The target is carbon monoxide dehydrogenase subunit G from Actinomycetes.

Target sequence: MRLIHTVSVEAAPDAVFALLSDVPTVASCMPGAALEGRDGDAWRGAVTIKVGPISAAYAGTVRFLEVDAEKRRLRVHASGADTHGSGDAEAEVSLEVVPDQDGAQLNLSTDLVIRGKIAQFGKGAIGAVSDKILQQFAQNLGNLLRQGGVEASPPPARRPPRPPPRPGHPVSSTQWC

Starting minibinder: HFILHFIFYYIFYNLHALHYAEHLLEKRRKEKGEEDEEPTEEELEELAEEGADAIIEEMRRRQ

The two are predicted to dock like this:
């Protein structure tokens, strides 16, 4: 099924895309095991979510298919599953950040395959769920950028000095949240 | 990367909202003694939205 969502973010388009792209400013709210490693060109992640009486563990992968910083566009292949077998999803997500009168607009297109007991929910129900979750994420993103922009204006000069990176060695960072 | 965080939680939270909705359906069927009755599309949409609302409320508490 194909889902199309448009959500507004109260922040500048370049700031929104910079946060969503390969800018190492925020990885702070991911569970410590969420990015467990790579499997070829894919990233692995996992989380446990508890809401009310329901607690479940999820695991999945994300692979970048296309990144276009000039057009503020991303395309990814993603998969996720409940480890206790209620269902799984596989998606190709296309995301674009465009200017909007109040800040930015995220345009998402998701080609989605859902399997298991949750597949009984039709496109209308799944689309409505996705829209609500995206609106909350967009609101959280706008809040983060607004607070971060104000607090980040003063100097980062209080960072500990980094050792110079060695040629050919990746630089590890443990400065999260 | 924050985008990996966003994509993972987008997928996982959608799965969890639908899982919650399935739980609500099973609970409703058991309470009404209708365990064998197939859900209508309208009932599924109602419960899916209730599941999404529960997820949204939890996301707001974490702020």
């Amino acid at each position: 099924m194909r889902l199309i969502h448009t959500v507004s973010v109260e922040a500048a388009p370049d700031a929104v895309f910079a946060l969503l792209s390969d800018v190492p400013t925020v990885a702070s709210c991911m569970p410590g095991a969420a990015l467990e490693g790579r499997d070829g060109d894919a990233w692995r992640g996992a989380v446990t979510i508890k809401v009310g009486p329901i607690s479940a563990a999820y695991a999945g992968t994300v692979r970048f298919l296309e990144v276009d910083a000039e057009k503020r566009r991303l395309r990814v292949h993603a998969s996720g599953a409940d480890t206790h077998g209620s269902g799984d999803a596989e998606a190709e997500v296309s995301l674009e950040v465009v200017p909007d009168q109040d800040g930015a607009q995220l345009n998402l297109s998701t080609d989605l395959v859902i399997r298991g007991k949750i597949a009984q929910f039709g496109k209308g129900a799944i689309g409505a769920v996705s829209d609500k979750i995206l609106q909350q994420f967009a609101q959280n993103l706008g809040n983060l950028l607004r607070q971060g922009g104000v607090e980040a204006s003063p100097p980062p000069a209080r960072r500990p000095p980094r050792p110079p990176p060695r040629p050919g060695h990746p630089v590890s960072s443990t400065q999260w949240c | 990367h924050f985008i990996l965080h966003f994509i993972f939680y987008y997928i996982f939270y959608n799965l969890h909202a639908l899982h919650y909705a399935e739980h609500l359906l099973e609970k409703r069927r058991k309470e009404k003694g209708e365990e064998d009755e197939e859900p209508t599309e309208e009932e599924l949409e109602e419960l899916a939205e209730e599941g999404a609302d529960a997820i949204i409320e939890e996301m707001r508490r974490r702020q």

Everything said here about structure and binding comes from computational prediction, not measurement.

The first mutant carries I3L, and it is predicted to bind about as strongly as the starting design, our initial reference. Ile3, in the binder's first helix, rests against the target's Leu20, Phe64 and Leu74. Leucine keeps these partners and adds a backbone hydrogen bond to Leu20. This hydrophobic patch seems content with either isomer, and the reference stays as it is.

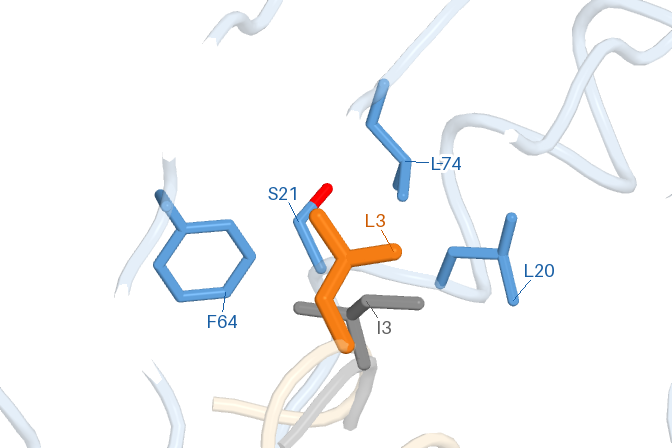
I3L beside the target's Leu20, Phe64 and Leu74, with the old side chain in gray, the new one in orange and target residues in blue. Each close-up shows one of several predicted models, with close polar atoms joined by dashes; the text follows the consensus of the predictions, so the two can differ.

The I11L/H23Y/E49K mutant is expected to bind about as well as the reference. In the first helix, position 11 moves from the target's Ala78 to Ser79 and Gly80, while Tyr23 adds the target's Pro53 to the histidine's contact with Ile54. In the second helix, Lys49 gives up a salt bridge to the target's Lys132 and simply lies against it and Ala128. Gains and losses may cancel, or each may be small. None of the swaps is kept.

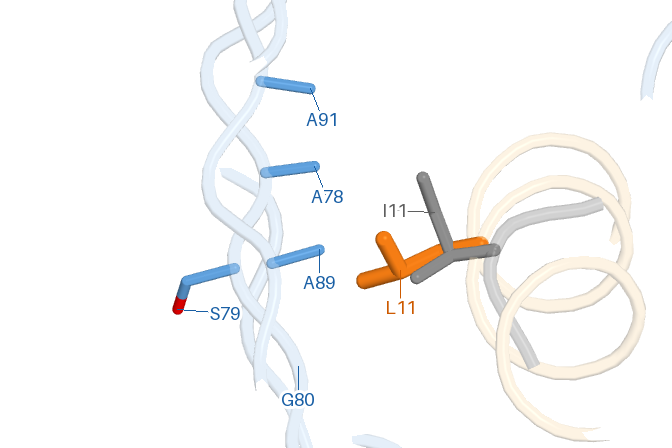
I11L near the target's Ala78, Ser79 and Gly80.

The binder bearing Y9L is predicted to engage the target more tightly than the reference does. Tyr9, in the first helix, leans on the target's Phe137, whereas leucine settles against Met30 and Ala33 in a target loop. A compact, nonpolar side chain plausibly fits this spot better than a long ring with a hydroxyl at its tip. The binder's Ile55 and Met59 also pick up the target's Ile133. This mutant becomes the reference.

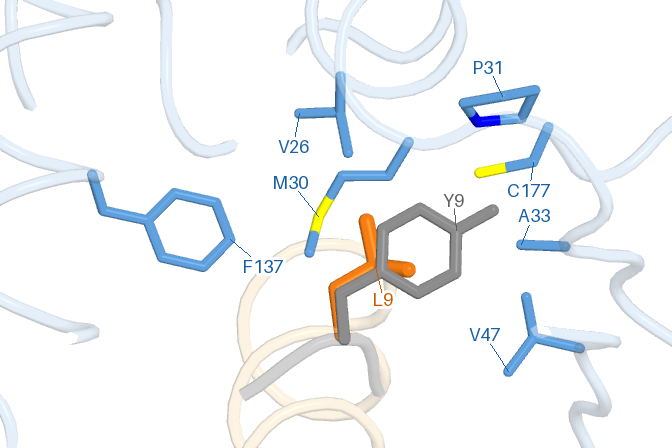
Y9L among the target's Met30, Ala33 and Phe137.

A17W weakens predicted binding. The binder's Ala17 only grazes the target's Val129 and Ile133, and tryptophan makes fuller contact, with Ala125, Ile126 and Val129. But the binder's Tyr13 loses the target's Ile133, and its Tyr20 loses Val51. The big ring may be nudging the first helix out of place, so the alanine stays.

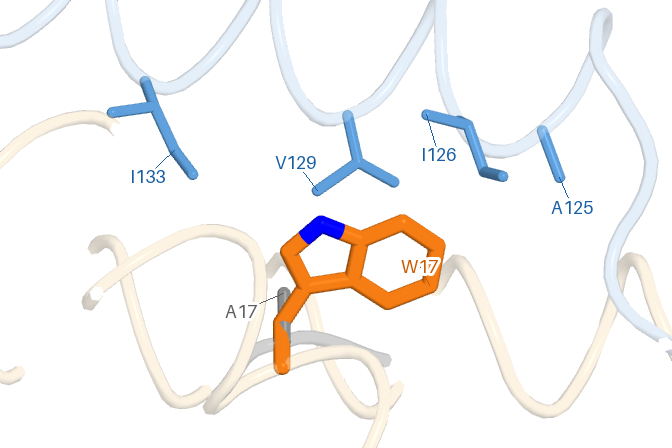
A17W next to the target's Ala125, Ile126, Val129 and Ile133.

Following D53E, the modelled complex shows essentially unchanged binding. Asp53, in the binder's second helix, forms a salt bridge with the target's Lys132, and so does glutamate. A flexible lysine can presumably meet the charge at either length. The reference keeps its aspartate.

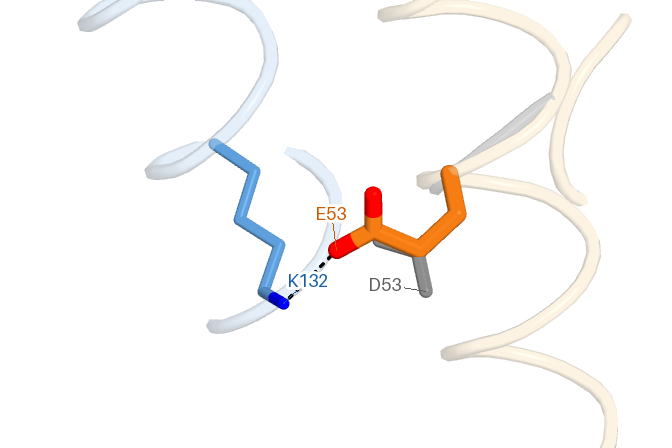
D53E and the target's Lys132.

Next comes Y13F, which is computed to bind about as strongly as the reference. The binder's Tyr13 sits against the target's Met30, Ile49 and Ile133. Phenylalanine holds on to both isoleucines and trades Met30 for Phe137. In these hydrophobic surroundings the hydroxyl appears dispensable, but removing it earns nothing, and the tyrosine remains.

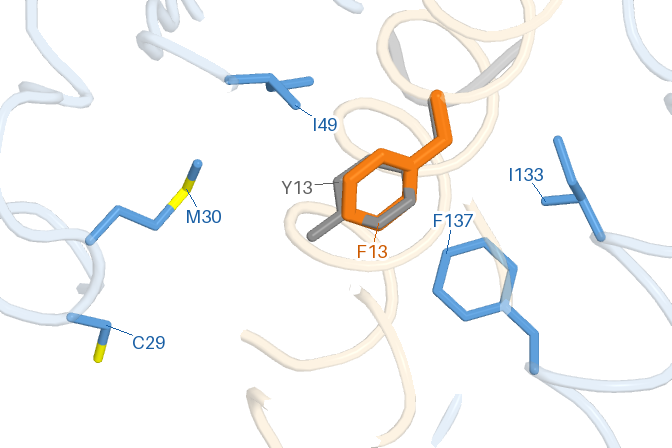
Y13F among the target's Met30, Ile49, Ile133 and Phe137.

The H16V/E45V/A48M mutant is predicted to bind far less strongly. His16, in the first helix, touches the target's Ile49, Val51 and Ile54 and hydrogen-bonds to Tyr58. Valine stays near Ile49 and Tyr58 and finds Ala56, but loses the side-chain hydrogen bond along with Val51 and Ile54. In the second helix, Val45 moves closer to the target's Ala125, and Met48 extends beyond Phe121 to Ala125, Ile126 and Val129.

The missing histidine could explain the drop, and so could crowding by the methionine, in the same region that Trp17 reached. The swaps cannot be told apart, and all are dropped.

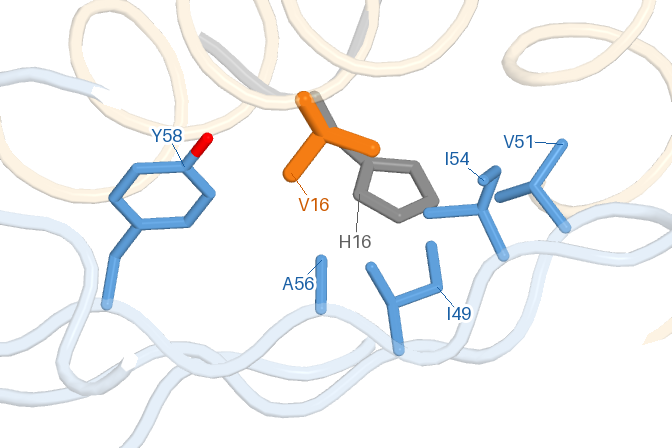
H16V with the target's Ile49, Val51, Ile54, Ala56 and Tyr58.

The binder bearing F6A/L18V/L25M is expected to engage the target much less tightly than the reference does. Phe6, in the first helix, nestles among the target's Leu20, Leu95, Leu134 and Phe137, while alanine only brushes Val26, Met30 and Phe137. Val18 keeps the leucine's partners on the target (Ile118, Phe121 and Ile126), and Met25 gains a firmer touch on Gln120. An emptied hydrophobic pocket at position 6 is the likeliest cause, though that swap is not tested alone. The reference stands.

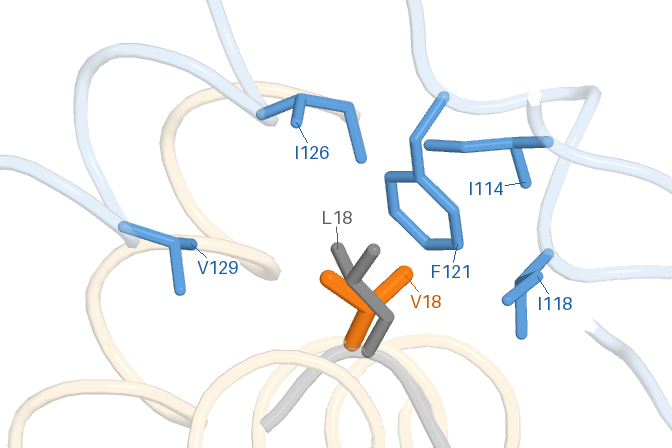
L18V facing the target's Ile118, Phe121 and Ile126.

R62L leaves predicted binding about the same. Near the binder's C-terminus, arginine and leucine both lie against the target's Pro31. Arginine has no salt bridge to lose here, and leucine can probably supply the same nonpolar contact. The swap is not carried forward.

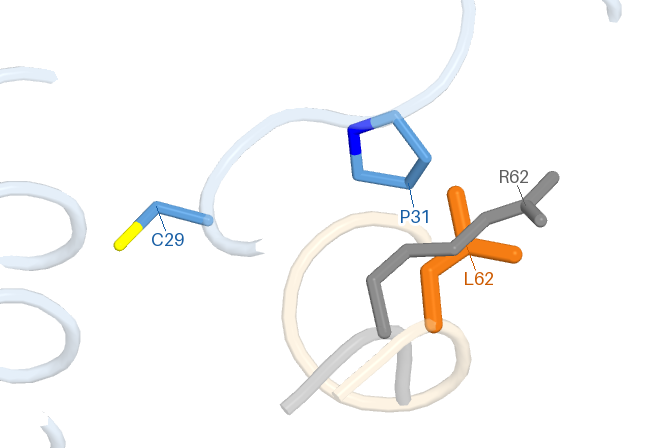
R62L near the target's Cys29 and Pro31.

Following L18N/E22K/I55Y, the complex shows severely impaired binding in the prediction. No reliable bound arrangement emerges, so only the old contacts can guide us. Asparagine puts a polar group where the binder's Leu18 meets the target's hydrophobic Ile118, Phe121 and Ile126. Lysine replaces the binder's Glu22 right beside the target's Lys117, inviting repulsion. Tyrosine adds bulk where the binder's Ile55 touches the target's Val51 and Ile133. Any of these could do the damage, and none is kept.

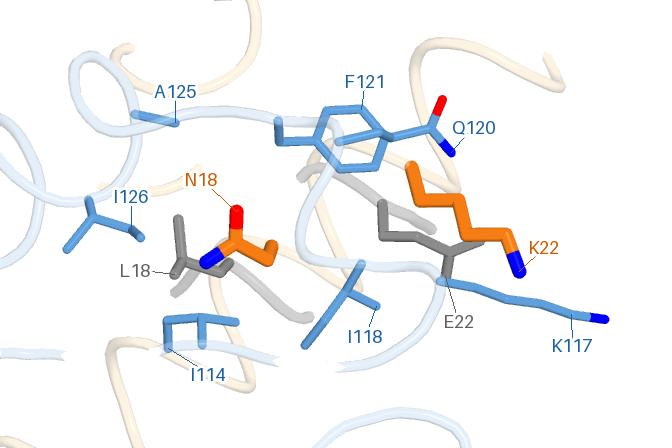
L18N and E22K near the target's Lys117, Ile118, Phe121 and Ile126.

With A17F, the binder is predicted to bind far more weakly than the reference. Phenylalanine presses on the target's Ile126 and Val129, where alanine hardly touches the surface. Meanwhile the binder's Asn14 loses its packing against the target's Ser130, and its His19 trades a hydrogen bond to Tyr58 for one to Ser86. Both aromatic swaps suggest that position 17 has little room, although the contacts don't explain why the smaller ring fares worse. Ala17 stays.

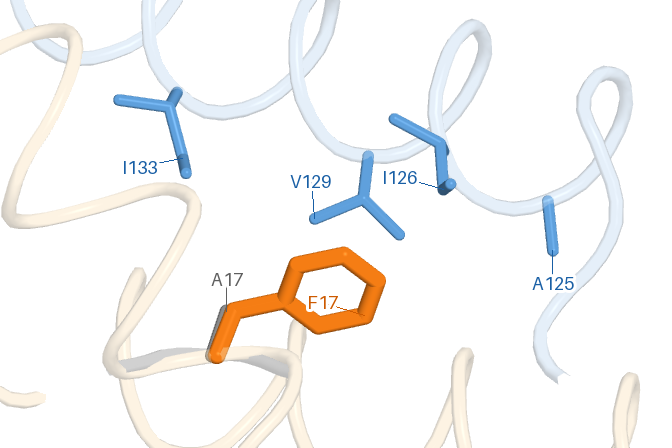
A17F next to the target's Ile126, Val129 and Ile133.

The F8Y mutant is expected to bind about as strongly as the reference. The binder's Phe8 spreads over the target's Leu35 and the strands carrying Trp43 to Gly45 and Gly60 to Val62. Tyrosine retains only Gly45 and Val62. That this costs so little is not evident from the contacts, though a flat ring over the exposed backbone of a glycine may be what counts. Phe8 is retained.

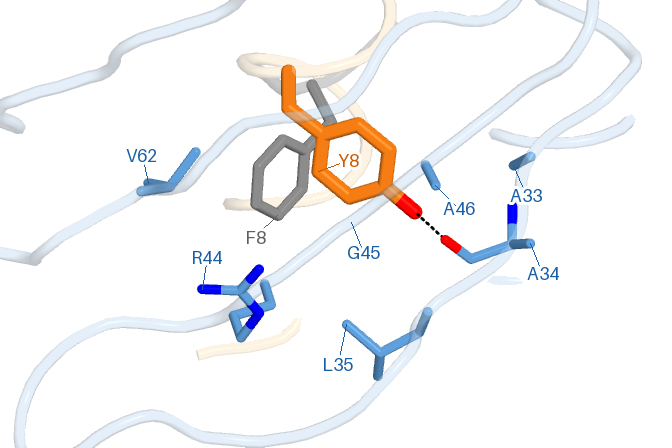
F8Y beside the target's Leu35, Gly45 and Val62.

The binder bearing H23Y/E49D/D53N is computed to engage the target more tightly than the reference does. Tyr23 again adds the target's Pro53 to Ile54, and aromatic rings often pair well with proline. The binder's Asp49 preserves the salt bridge to the target's Lys132, while Asn53 replaces its own with a hydrogen bond. Perhaps one acid and a neutral partner are enough for that lysine. H23Y appeared earlier in a mutant with no net gain, so no single swap can claim the credit. Together they make the new reference.

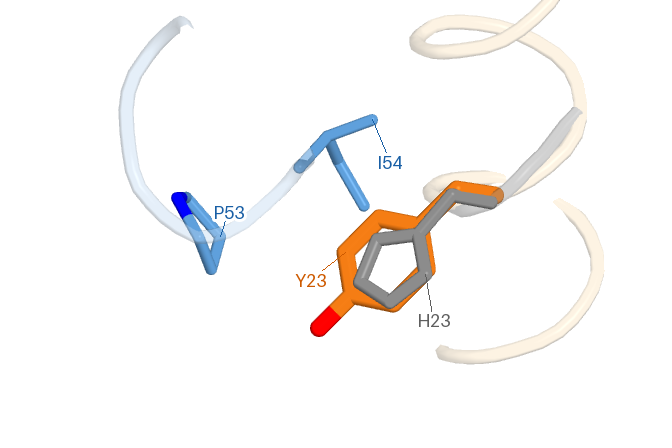
H23Y against the target's Pro53 and Ile54.

H5L/F6L/L9Y sharply weakens predicted binding. In the reference, the binder's His5 touches the target's Val23, Val26 and Ala33, but leucine finds only Met30. Leu6 keeps Phe137 while losing the phenylalanine's hold on the target's Leu20, Val26, Met30 and Leu95. The restored Tyr9 makes no lasting contact, where leucine had the target's Met30, Gly32 and Val47.

The blame may be shared, but the result agrees with the earlier preference for Leu9, and this is another large loss involving a smaller residue at position 6. All three swaps are discarded.

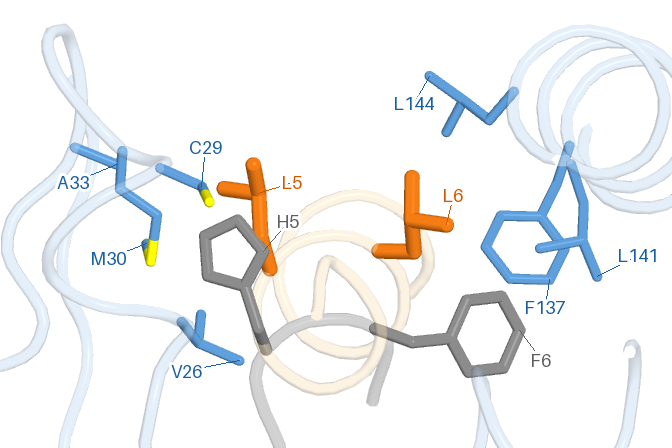
F6L and H5L near the target's Val26, Met30, Ala33 and Phe137.

Following L15K, the modelled complex shows impaired binding. The binder's Leu15 lies on the target's Tyr58 and Gly80. Lysine keeps Tyr58, leaves Gly80, reaches Ile118 and forms a salt bridge with Asp88. The ion pair looks attractive, but it may not repay the cost of stripping water from a charge in a partly hydrophobic site. Leucine stays.

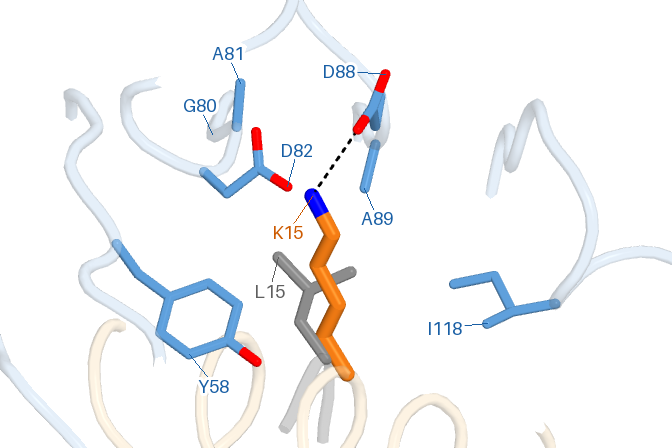
L15K among the target's Tyr58, Gly80, Asp88 and Ile118.

The I3L/Y10T/R62Q mutant is predicted to bind more weakly than the reference. The binder's Tyr10 touches the target's Leu108, Ile133 and Leu134 and hydrogen-bonds to the backbone of Ser130, whereas threonine scarcely reaches Leu134. Leu3 this time keeps only the target's Leu20, losing Phe17, Phe64 and Leu74, and Gln62 drifts off Pro31. Since I3L and a different swap at position 62 were each harmless alone, suspicion falls on Y10T, without proof. The reference is unchanged.

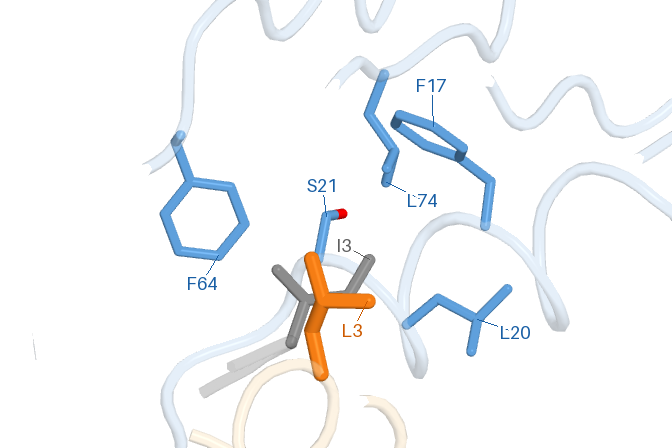
I3L with the target's Phe17, Leu20, Phe64 and Leu74.

The F2K mutant is predicted to bind more strongly than the reference. At the start of the first helix, phenylalanine and lysine both touch the target's Ser21 and Val23, so the direct contacts don't explain the gain. The position may be exposed enough to suit a flexible, charged side chain better than a hydrophobic ring. Elsewhere, the binder's His5 picks up the target's Leu35, and its Phe12 picks up Ala34. The swap is kept.

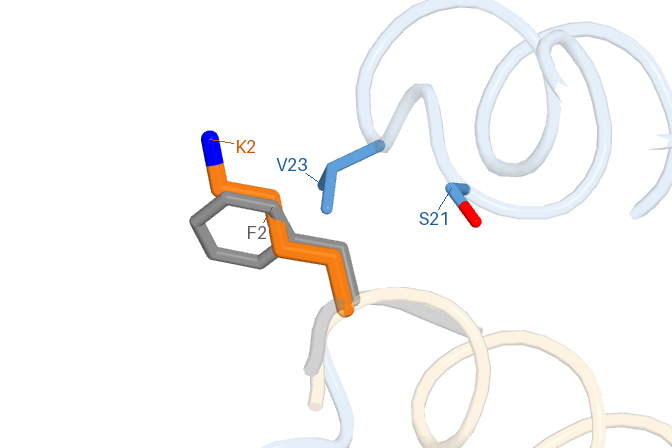
F2K beside the target's Ser21 and Val23.

That makes the best design F2K/Y9L/H23Y/E49D/D53N. It has a confidently modelled interface and is predicted to bind far better than the starting binder.

Final sequence: HKILHFIFLYIFYNLHALHYAEYLLEKRRKEKGEEDEEPTEEELEELADEGANAIIEEMRRRQ

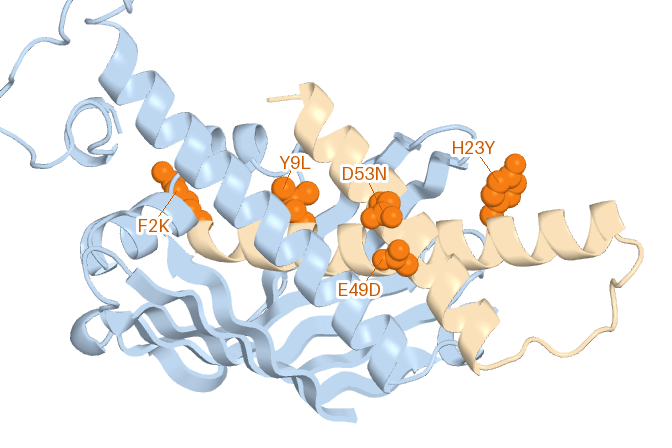
The whole final complex, with the target in pale blue, the binder in pale orange and the side chains that differ from the start as orange spheres.

So what does this target want? The predictions favor a long, largely hydrophobic first helix laid between the target's strands and helices. At binder position 6 they point to a large aromatic, at 10 to a tyrosine that both packs and hydrogen-bonds, at 16 to a histidine reaching the target's Tyr58, and at 18 to a nonpolar residue, though all of these were changed only in combination. The binder's Phe12 also lies broadly across the strands, but is never varied.

Single swaps give firmer guidance: leucine over tyrosine at binder position 9, leucine over lysine at 15, alanine over aromatics at 17, and lysine over phenylalanine at 2. Conservative swaps are tolerated at 3, 8 and 13, as is leucine at 62. Around the edge, the favored combination has Tyr23 on the target's Pro53 and Ile54, with Asp49 and Asn53 facing its Lys132.

The predictions argue against shrinking the aromatic anchors, forcing a ring into position 17, and putting polar or charged groups into hydrophobic sites. Extra contacts, even a new salt bridge, do not by themselves mean better predicted binding.